Target: Streptomyces killer toxin-like beta/gamma crystallin domain-containing protein, from Streptomyces (the sequence may be one domain of it): MNRSLKRVLVTAAATGALTAALPLSTAMAINQTGCGDRTDLVKITYNNGSSSVCFANAGAVNVSYSGVIRVTSGNNRLRFVSNGQTYSMEKWASKRIIDGTPHTITRLRIL

Starting design, a nanobody, with both chains numbered sequentially as shown: EVQLQASGGGLVQAGGSLRLSCAASRSISSFYAMGWYRQAPGKQRELVASISSSGRTNYPDSVKGRFAISRDNAENTVYLQMNSLKPEDTAVYYCNTETRRGYEFWGQGTQVTVSS

A model of the two together, with the target as the first chain:
């Protein structure tokens, strides 16, 4: 038999099993993508406005974008590091990063 | 450089409807996006609708299904149709535009008051 605490072992193993409740991971990782006409993505406007980049899906990534003037969150909550300081944004927010000093974003986390 | 004039606010009973207009001083077909935001006393300004140059729209859950943004490029005007209004929709409503370089321009606000 197998029905006591030893079953705990079996569940861990038999199924690390893989239980049907442990599906294959289908989660998307944070990824850089083109902005196109999307306004529901995280968007960083940088290089003093001449460049933009967008991100989708939860996760964290190290980046290096200089001359950042604005971050928009779209349908995402996020945190980012700019000039060593962490900023948080709610969904559908826009943050101007114009304080008289150049900003470089070095890390981005979509929650 | 871009002037936006919002209008159409007023007092309306709960359950009612109201249509806001935002007239732009330049062609709106060239902007990356236009949108409507609202700000109630003591709260942060929040997006309620956006429309891209290709006509893609976005709404936060709080207004989805009740508010509709549209635009008329010939009249350089963006509209916000607000239906099934609730007292919590009471706020000053602002329109804005985003250029393709990521700059924003804002209109003057128009007050919407929903009585219960």
């Amino acid at each position: 038999m197998n029905r006591s605490l030893k079953r705990v072992l079996v569940t861990a193993a038999a199924t690390g099993a893989l239980t049907a409740a442990l599906p294959l991971s289908t989660a998307m990782a944070i990824n850089q993508t083109g902005c196109g006409d999307r306004t529901d993505l995280v968007k960083i406007t940088y290089n003093n406005g001449s460049s933009s980049v967008c991100f989708a899906n939860a996760g964290a990534v190290n980046v290096s974008y200089s001359g950042v003037i604005r971050v928009t969150s779209g349908n995402n909550r996020l945190r980012f590091v700019s000039n060593g300081q962490t900023y948080s944004m709610e969904k559908w927010a826009s943050k101007r990063i114009i304080d008289g000093t150049p900003h470089t974003i070095t890390r981005l986390r979509i929650l | 450089e871009v002037q936006l004039q919002a209008s159409g606010g007023g007092l309306v009973q709960a359950g009612g409807s109201l249509r806001l207009s935002c007239a732009a001083s330049r062609s709106i077909s060239s902007f990356y996006a236009m949108g409507w935001y609202r700000q109630a006393p003591g709260k942060q300004r929040e997006l309620v609708a956006s429309i891209s140059s290709s006509g893609r729209t976005n709404y936060p859950d709080s207004v989805k299904g009740r508010f509709a943004i549209s635009r008329d490029n010939a009249e350089n005007t963006v509209y916000l149709q607000m239906n099934s209004l609730k007292p919590e929709d009471t706020a000053v409503y602002y329109c804005n535009t985003e250029t393709r370089r990521g700059y924003e321009f804002w209109g003057q606000g128009t007050q919407v008051t929903v009585s219960s």

All structures and all changes in binding described here were computed, the latter from a structure prediction model's own rating of the interface; nothing was measured in the laboratory.

## Candidate 1: S52E and R101Y

The first candidate carried two mutations in the binder. Ser52, in CDR2, hydrogen-bonded to the target's Asp37 and lay against it; Arg101, in CDR3, lay against the target's Gly49 and Ser50. With S52E and R101Y, the binder was predicted to bind the target far less avidly, and the starting design remained the current lead. The model gave no pose it could trust, so the new contacts are unknown. One plausible contribution is that glutamate placed a bulkier, negatively charged group near acidic Asp37.

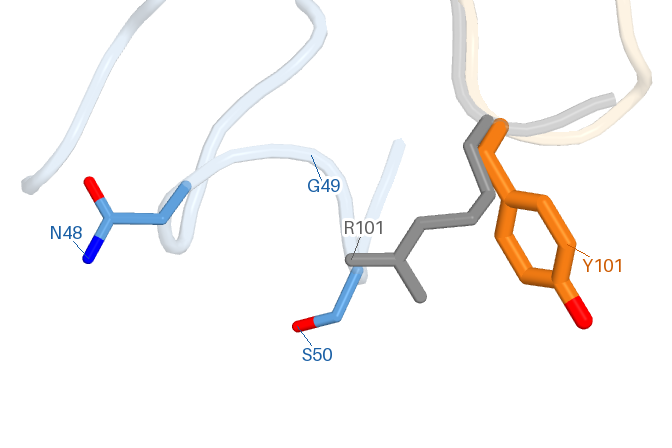
R101Y, with the old side chain in gray, the new one in orange and the target's Asn48, Gly49 and Ser50 in blue, laid onto the earlier design's pose. These views use one predicted model apiece and draw its polar contacts as dashes; the text follows the consensus of the predictions, so the two can differ.

## Candidate 2: S50V

Ser50, in the binder's CDR2, hydrogen-bonded to the target's Thr39. With S50V, the association of this binder with the target was predicted to improve by a large margin, and the mutation was carried forward in a new current lead. Val50 gave up the hydrogen bond and packed against Thr39 instead. As this was the only change, the predicted gain belongs to it; a likely reason is that valine's nonpolar side chain suited the methyl group of Thr39.

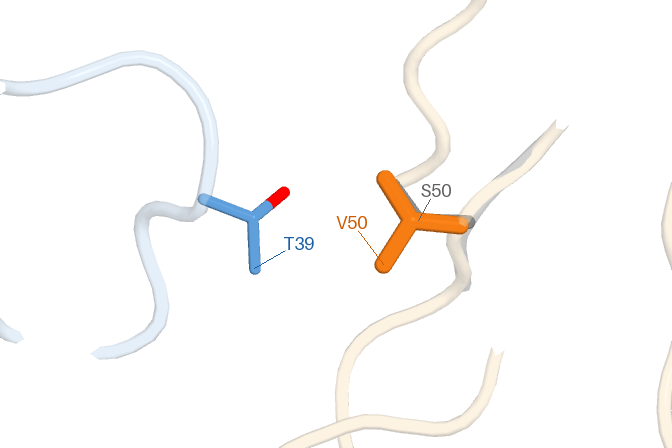
S50V beside the target's Thr39.

## Candidate 3: S52R and N58R

Both mutations fell in the binder's CDR2. Ser52 packed on the target's Asp37, while Asn58 hydrogen-bonded to Thr39 and packed on Trp92. S52R and N58R together likely disfavored complex formation, with a large predicted loss, and the current lead was kept. No dependable pose emerged. Arginine at position 52 could in principle have paired with Asp37, so charge alone does not explain the result; two long side chains replacing smaller ones may have been too bulky here.

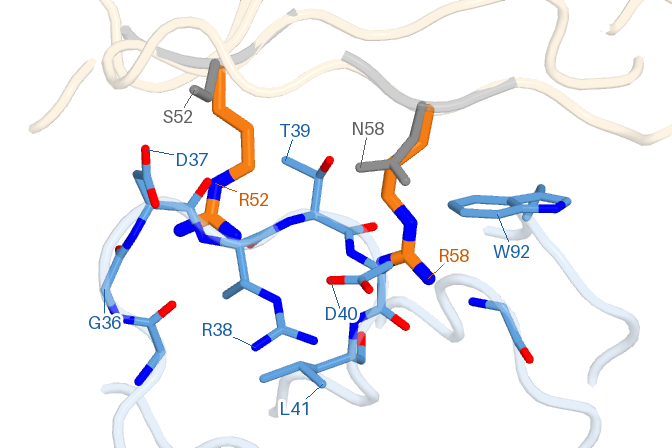
S52R and N58R laid onto the earlier design's pose, with target residues including Asp37, Arg38, Thr39 and Trp92.

## Candidate 4: R101G

In the current lead, the side chain of the binder's Arg101 hydrogen-bonded to the backbone of the target's Asn48 and packed on Gly49 and Ser50. With R101G, the binder was predicted to bind the target less avidly, and the mutation was not kept. Gly101 made only faint contact with Thr45, Gly49 and Ile69. The single change makes the inference fairly direct: glycine has no side chain with which to replace arginine's reach and hydrogen bond.

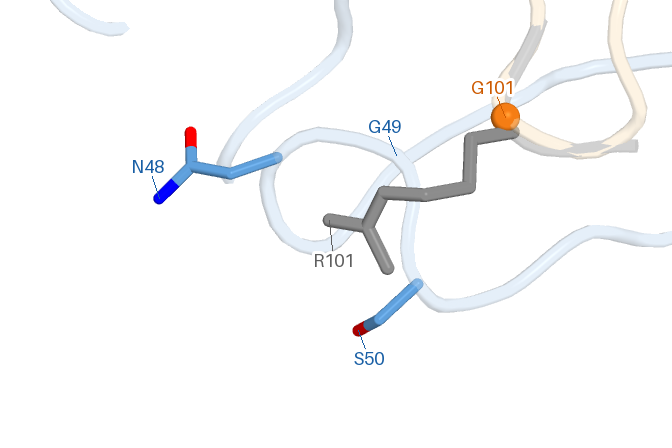
R101G near the target's Asn48, Gly49 and Ser50.

## Candidate 5: Y103N and E104D

These mutations were neighbors in the binder's CDR3. Tyr103 packed on the target's Ile69, and Glu104 packed on Arg70 and formed a salt bridge with it. With Y103N and E104D, the association of this binder with the target was predicted to improve, and both entered the current lead. Asn103 touched Ile69, Arg70 and Arg96 only lightly, whereas Asp104 formed salt bridges with both arginines. The backbone of the binder's Gly102 also gained a hydrogen bond to Arg96. The additional charge pairing may have helped, though the two mutations were not separated.

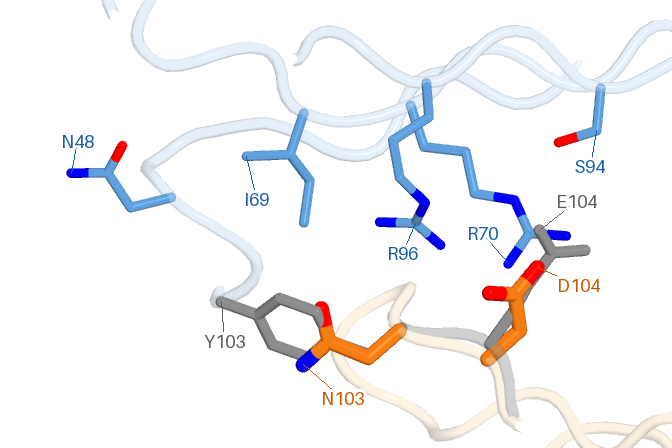
Y103N and E104D beside target residues including Ile69, Arg70 and Arg96.

## Candidate 6: Y32N and G102A

Tyr32, in the binder's CDR1, hydrogen-bonded to the target's Lys43 and to the backbone of Arg38, and packed on Lys43. Gly102, in CDR3, made backbone hydrogen bonds to Arg70 and Arg96. Y32N and G102A together likely disfavored complex formation strongly, and the current lead stood. Asn32 only grazed Lys43; Ala102 packed on Thr45 but lost both backbone hydrogen bonds. The binder's Arg101 also lost its bond to Asn48 and its packing on Gly49. Asparagine's smaller, nonaromatic side chain offers less surface than tyrosine's, but the shares of the two mutations cannot be told apart.

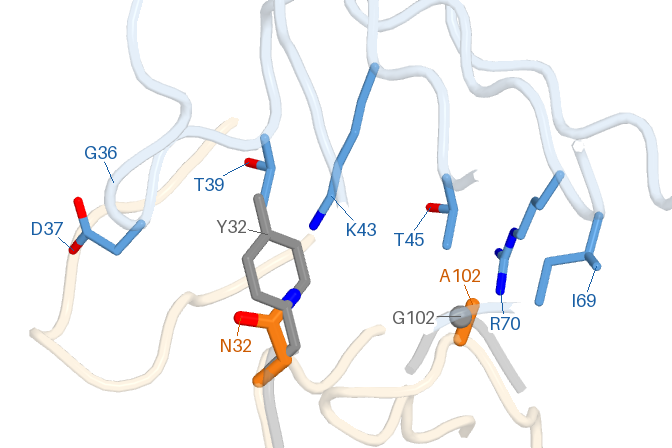
Y32N and G102A with target residues including Asp37, Lys43, Thr45 and Arg70.

## Candidate 7: R101K and G102R

Both mutations lay in the binder's CDR3. Arg101 bonded to the backbone of the target's Asn48 and packed on Gly49 and Ser50, and the backbone of Gly102 bonded to Arg70 and Arg96. With R101K and G102R, the binder was predicted to bind the target far less avidly, so neither was retained. The model found no pose to rely on. An arginine at position 102 would have brought positive charge and bulk close to two target arginines, a likely source of trouble.

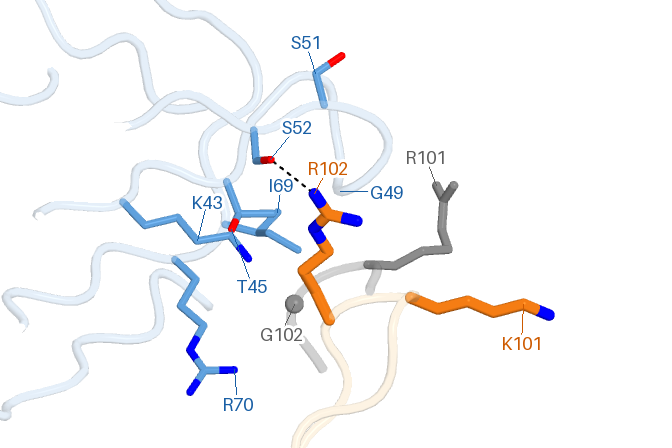
R101K and G102R laid onto the earlier design's pose, with target residues including Lys43, Thr45, Gly49 and Arg70.

## Candidate 8: T99D

Thr99, in the binder's CDR3, had no lasting contact with the target. With T99D, the association of this binder with the target was predicted to hold about as before, and the current lead was left unchanged. Asp99 made no lasting contact either, which fits the small effect: the added negative charge seemingly had no close partner.

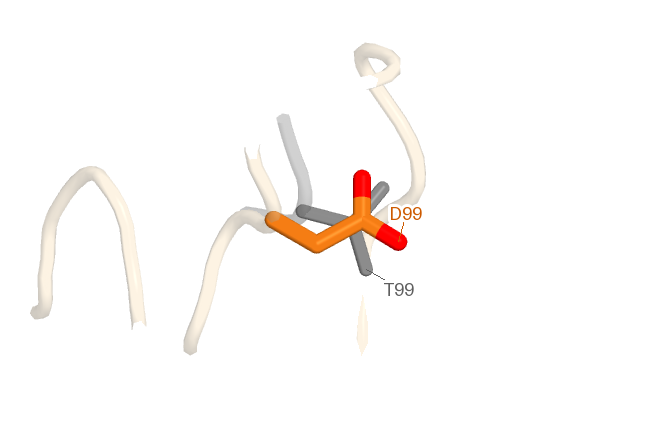
T99D in the binder, with no target residue close enough to be drawn.

## Candidate 9: S54Y and E98R

Ser54, in the binder's CDR2, hydrogen-bonded to the target's Asp37. Glu98, in CDR3, packed on Arg70 and formed a salt bridge with it. S54Y and E98R together likely disfavored complex formation, by a large predicted margin, and were dropped. Tyr54 packed on Asp37, and the binder's Tyr32 gained packing on Thr39, but Arg98 sat close to the like-charged Arg70. Hydrogen bonds from Arg101 to Asn48 and from Gly102 to Arg96 disappeared. Replacing attraction with repulsion at Arg70 is a probable contributor.

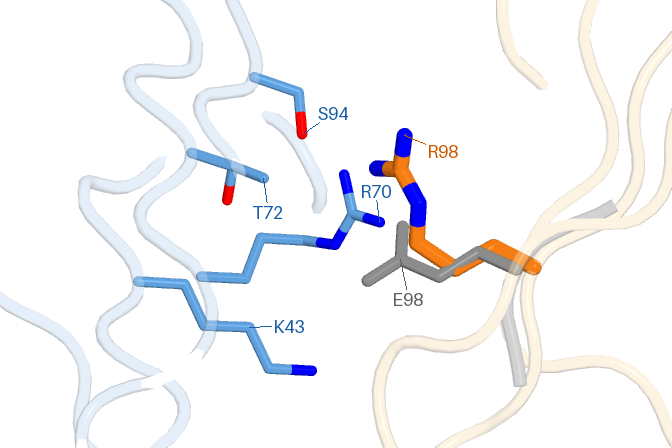
E98R among the target's Lys43, Arg70, Thr72 and Ser94.

## Candidate 10: V50M and N103S

Val50, in the binder's CDR2, packed on the target's Thr39; Asn103, in CDR3, lightly touched Ile69, Arg70 and Arg96. With V50M and N103S, the binder was predicted to bind the target far less avidly, and the current lead remained in place. Met50 still packed on Thr39, as did Tyr32, while Ser103 kept slight contact with the two arginines. The binder's Ser52 lost a hydrogen bond to Asp37. These modest shifts do not account for so large a predicted loss.

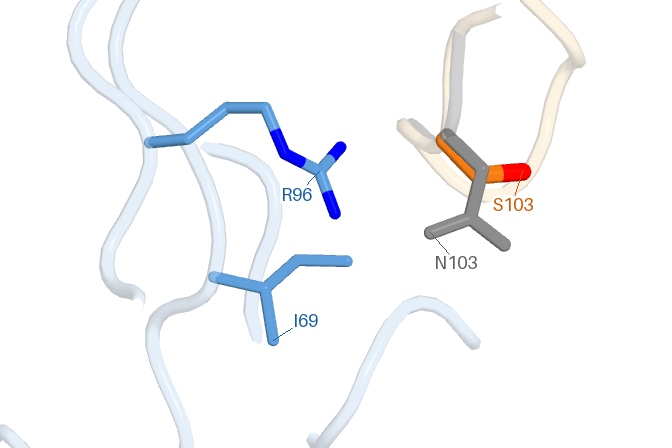
N103S beside the target's Ile69 and Arg96.

## Candidate 11: Y32H and S54G

The binder's Tyr32 packed on the target's Lys43 and hydrogen-bonded to it and to the backbone of Arg38; Ser54 hydrogen-bonded to Asp37. With Y32H and S54G, the association of this binder with the target was predicted to deteriorate, and neither mutation was adopted. His32 kept the bond to Lys43 but not the other contacts, and Gly54 scarcely met Asp37. Asn103 gained a hydrogen bond to Arg96. Lost side-chain contact at both sites may explain the decline.

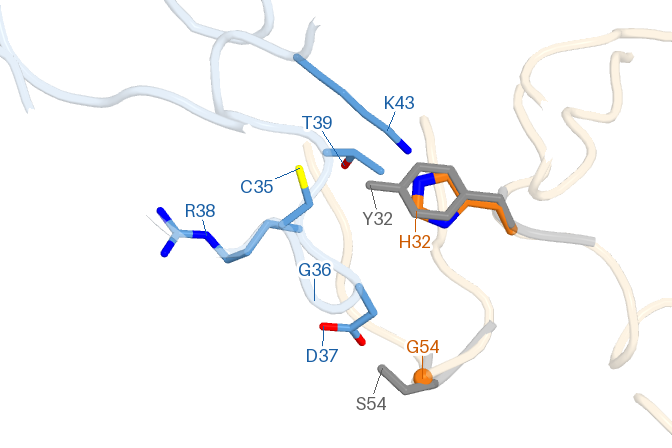
Y32H and S54G with target residues including Asp37, Arg38, Thr39 and Lys43.

## Candidate 12: N58Y and R101H

Asn58, in the binder's CDR2, hydrogen-bonded to the target's Thr39 and packed on Trp92. Arg101 bonded to the backbone of Asn48 and packed on Gly49 and Ser50. N58Y and R101H together likely disfavored complex formation, again with a large predicted loss, and the current lead was unchanged. Without a credible pose, the contacts cannot show which mutation mattered more. Histidine is shorter than arginine and may not have reached as far.

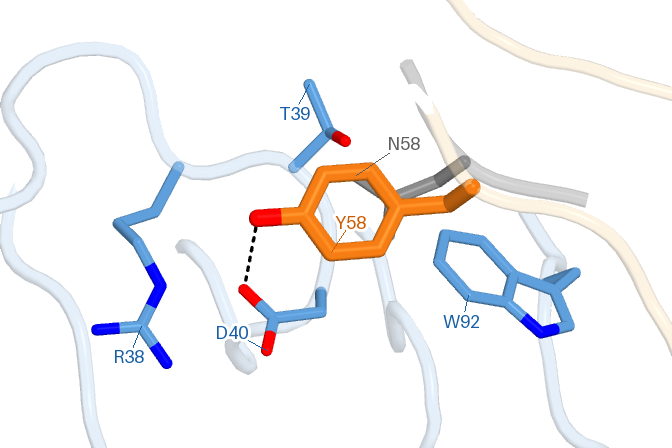
N58Y near the target's Arg38, Thr39, Asp40 and Trp92.

## Candidate 13: N58V and R101K

The same two binder positions changed, with the same starting contacts: Asn58 to the target's Thr39 and Trp92, Arg101 to Asn48, Gly49 and Ser50. With N58V and R101K, the binder was predicted to bind the target far less avidly, and both were discarded. No pose was reliable. Valine cannot form a side-chain hydrogen bond as asparagine can, which may have cost the link to Thr39.

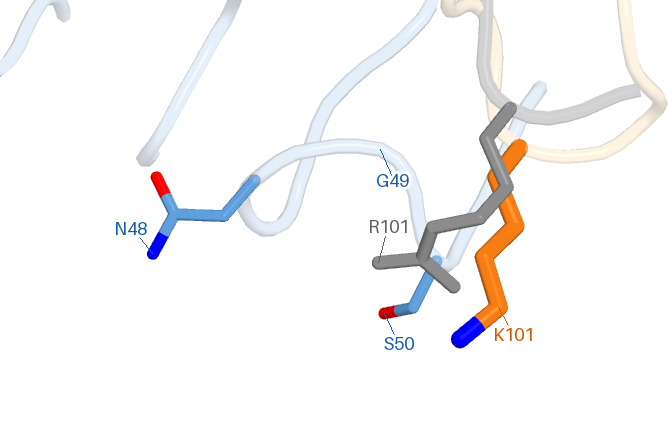
R101K near the target's Asn48, Gly49 and Ser50.

## Candidate 14: E98A and G102Q

In the binder's CDR3, Glu98 packed on and formed a salt bridge with the target's Arg70, and the backbone of Gly102 bonded to Arg70 and Arg96. With E98A and G102Q, the association of this binder with the target was predicted to deteriorate greatly, and the current lead was retained. The pose was again uncertain. Alanine removed both the charge and most of the side chain facing Arg70, while glutamine added bulk where glycine had none; either could have contributed.

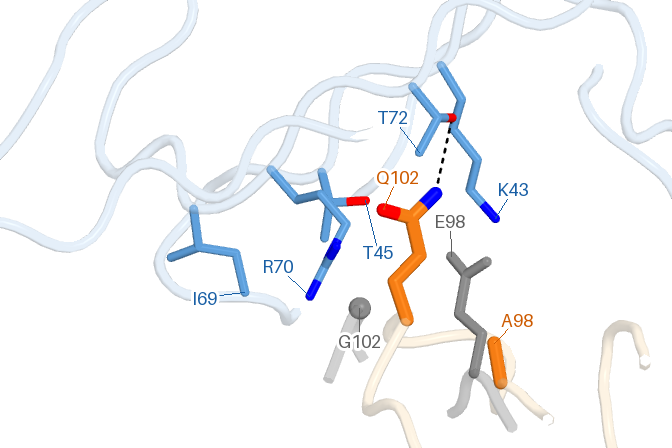
E98A and G102Q with target residues including Lys43, Thr45, Ile69 and Arg70.

## Candidate 15: N58M and E98M

Asn58 of the binder hydrogen-bonded to the target's Thr39 and packed on Trp92, and Glu98 packed on and formed a salt bridge with Arg70. N58M and E98M together likely disfavored complex formation, with a large predicted drop, and were not carried forward. No trustworthy pose was obtained. Methionine is uncharged and a poor hydrogen-bonding partner, so polar contacts may have been lost at both sites.

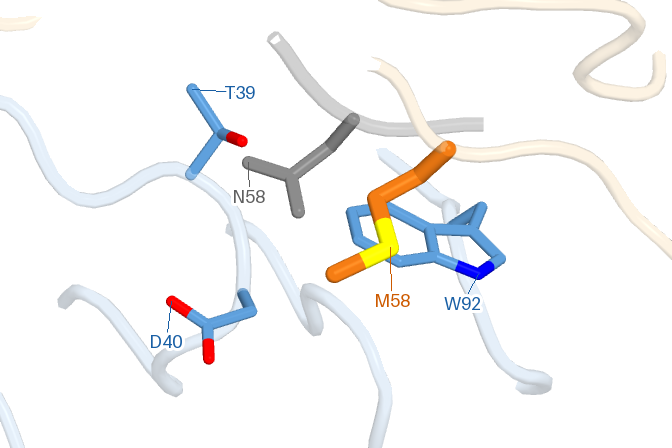
N58M near the target's Thr39, Asp40 and Trp92.

## Candidate 16: S54A and D104V

Ser54 of the binder hydrogen-bonded to the target's Asp37, and Asp104 formed salt bridges with Arg70 and Arg96. With S54A and D104V, the binder was predicted to bind the target about as before, so the current lead stayed. Ala54 packed on Asp37 and bonded to it through its backbone; Val104 packed on Arg70 without a salt bridge. Tyr32 gained packing on Thr39, but Pro60 lost its contact with Trp92, Glu98 its salt bridge and Gly102 its bond to Arg96. Gains and losses may have offset one another.

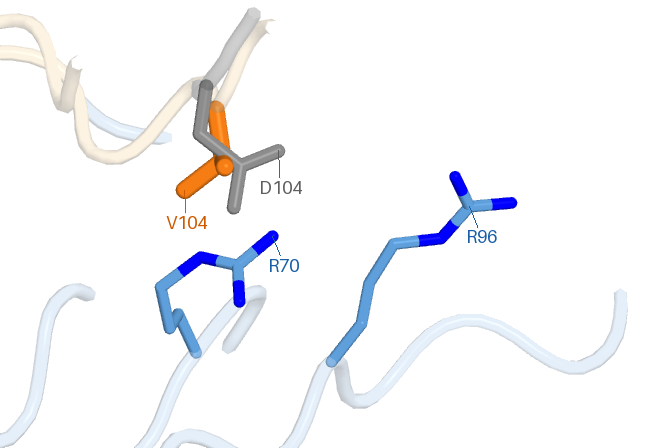
D104V beside the target's Arg70 and Arg96.

## Candidate 17: F31I and E98L

Phe31, in the binder's CDR1, had no lasting contact with the target; Glu98 packed on Arg70 and formed a salt bridge with it. With F31I and E98L, the association of this binder with the target was predicted to improve, and both mutations joined the current lead. Ile31 still made no lasting contact, and Leu98 packed on Arg70 without the salt bridge. Tyr32 gained packing on Asp37 and Thr39, and Asp104 on Arg70. This wider packing may have outweighed the lost charge pair, but the mutations were not tested apart.

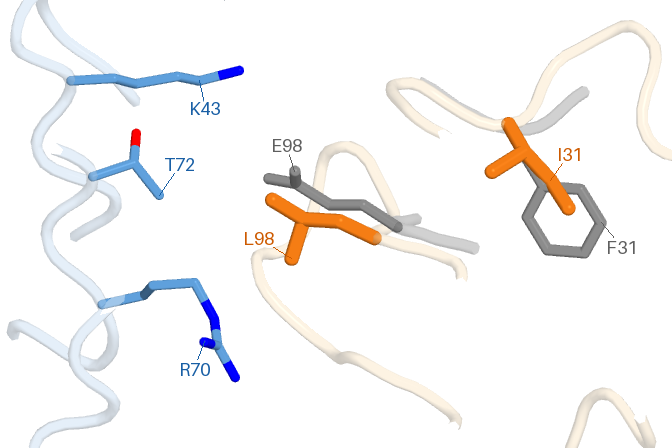
F31I and E98L with the target's Lys43, Arg70 and Thr72.

## The final design

The last current lead was the best overall, with a large predicted improvement over the starting design. It combined F31I, S50V, E98L, Y103N and E104D.

Final design: EVQLQASGGGLVQAGGSLRLSCAASRSISSIYAMGWYRQAPGKQRELVAVISSSGRTNYPDSVKGRFAISRDNAENTVYLQMNSLKPEDTAVYYCNTLTRRGNDFWGQGTQVTVSS

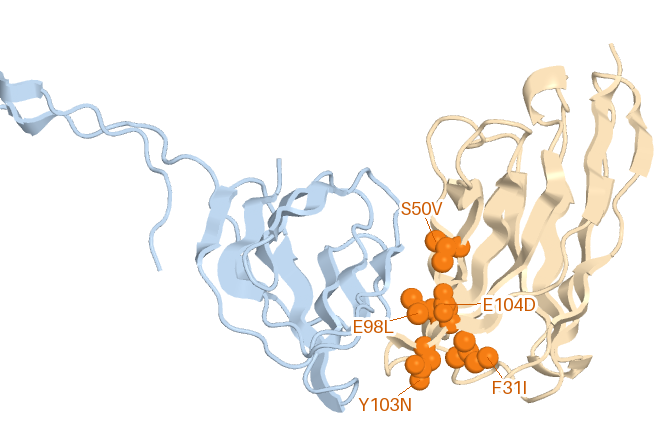
The whole final complex, with the target in pale blue, the binder in pale orange and the side chains that differ from the start as orange spheres.

## What this target wants from a binder

The predictions favored a small nonpolar residue at binder position 50, against the target's Thr39; valine there is the clearest lesson, since it was tested alone. Arginine at 101, reaching Asn48, Gly49 and Ser50, was also supported by a single change, and no substitute tried there did well, although the others came in pairs.

The remaining lessons are less certain. Tyrosine at 32 was favored for its broad contact with Asp37, Thr39 and Lys43. Asparagine at 58, serine at 52 and glycine at 102 looked best left alone: every candidate that changed them fell, but always alongside another mutation. Position 54 appeared more tolerant, at least of alanine.

Around the target's Arg70 and Arg96, an acidic residue at 104 was favored, though valine there, paired with S54A, held level. At 98, leucine came with a gain, whereas arginine, alanine and methionine came with losses, each in a pair. The predictions therefore advise against adding positive charge near these arginines, and against bulk at 52 or 102.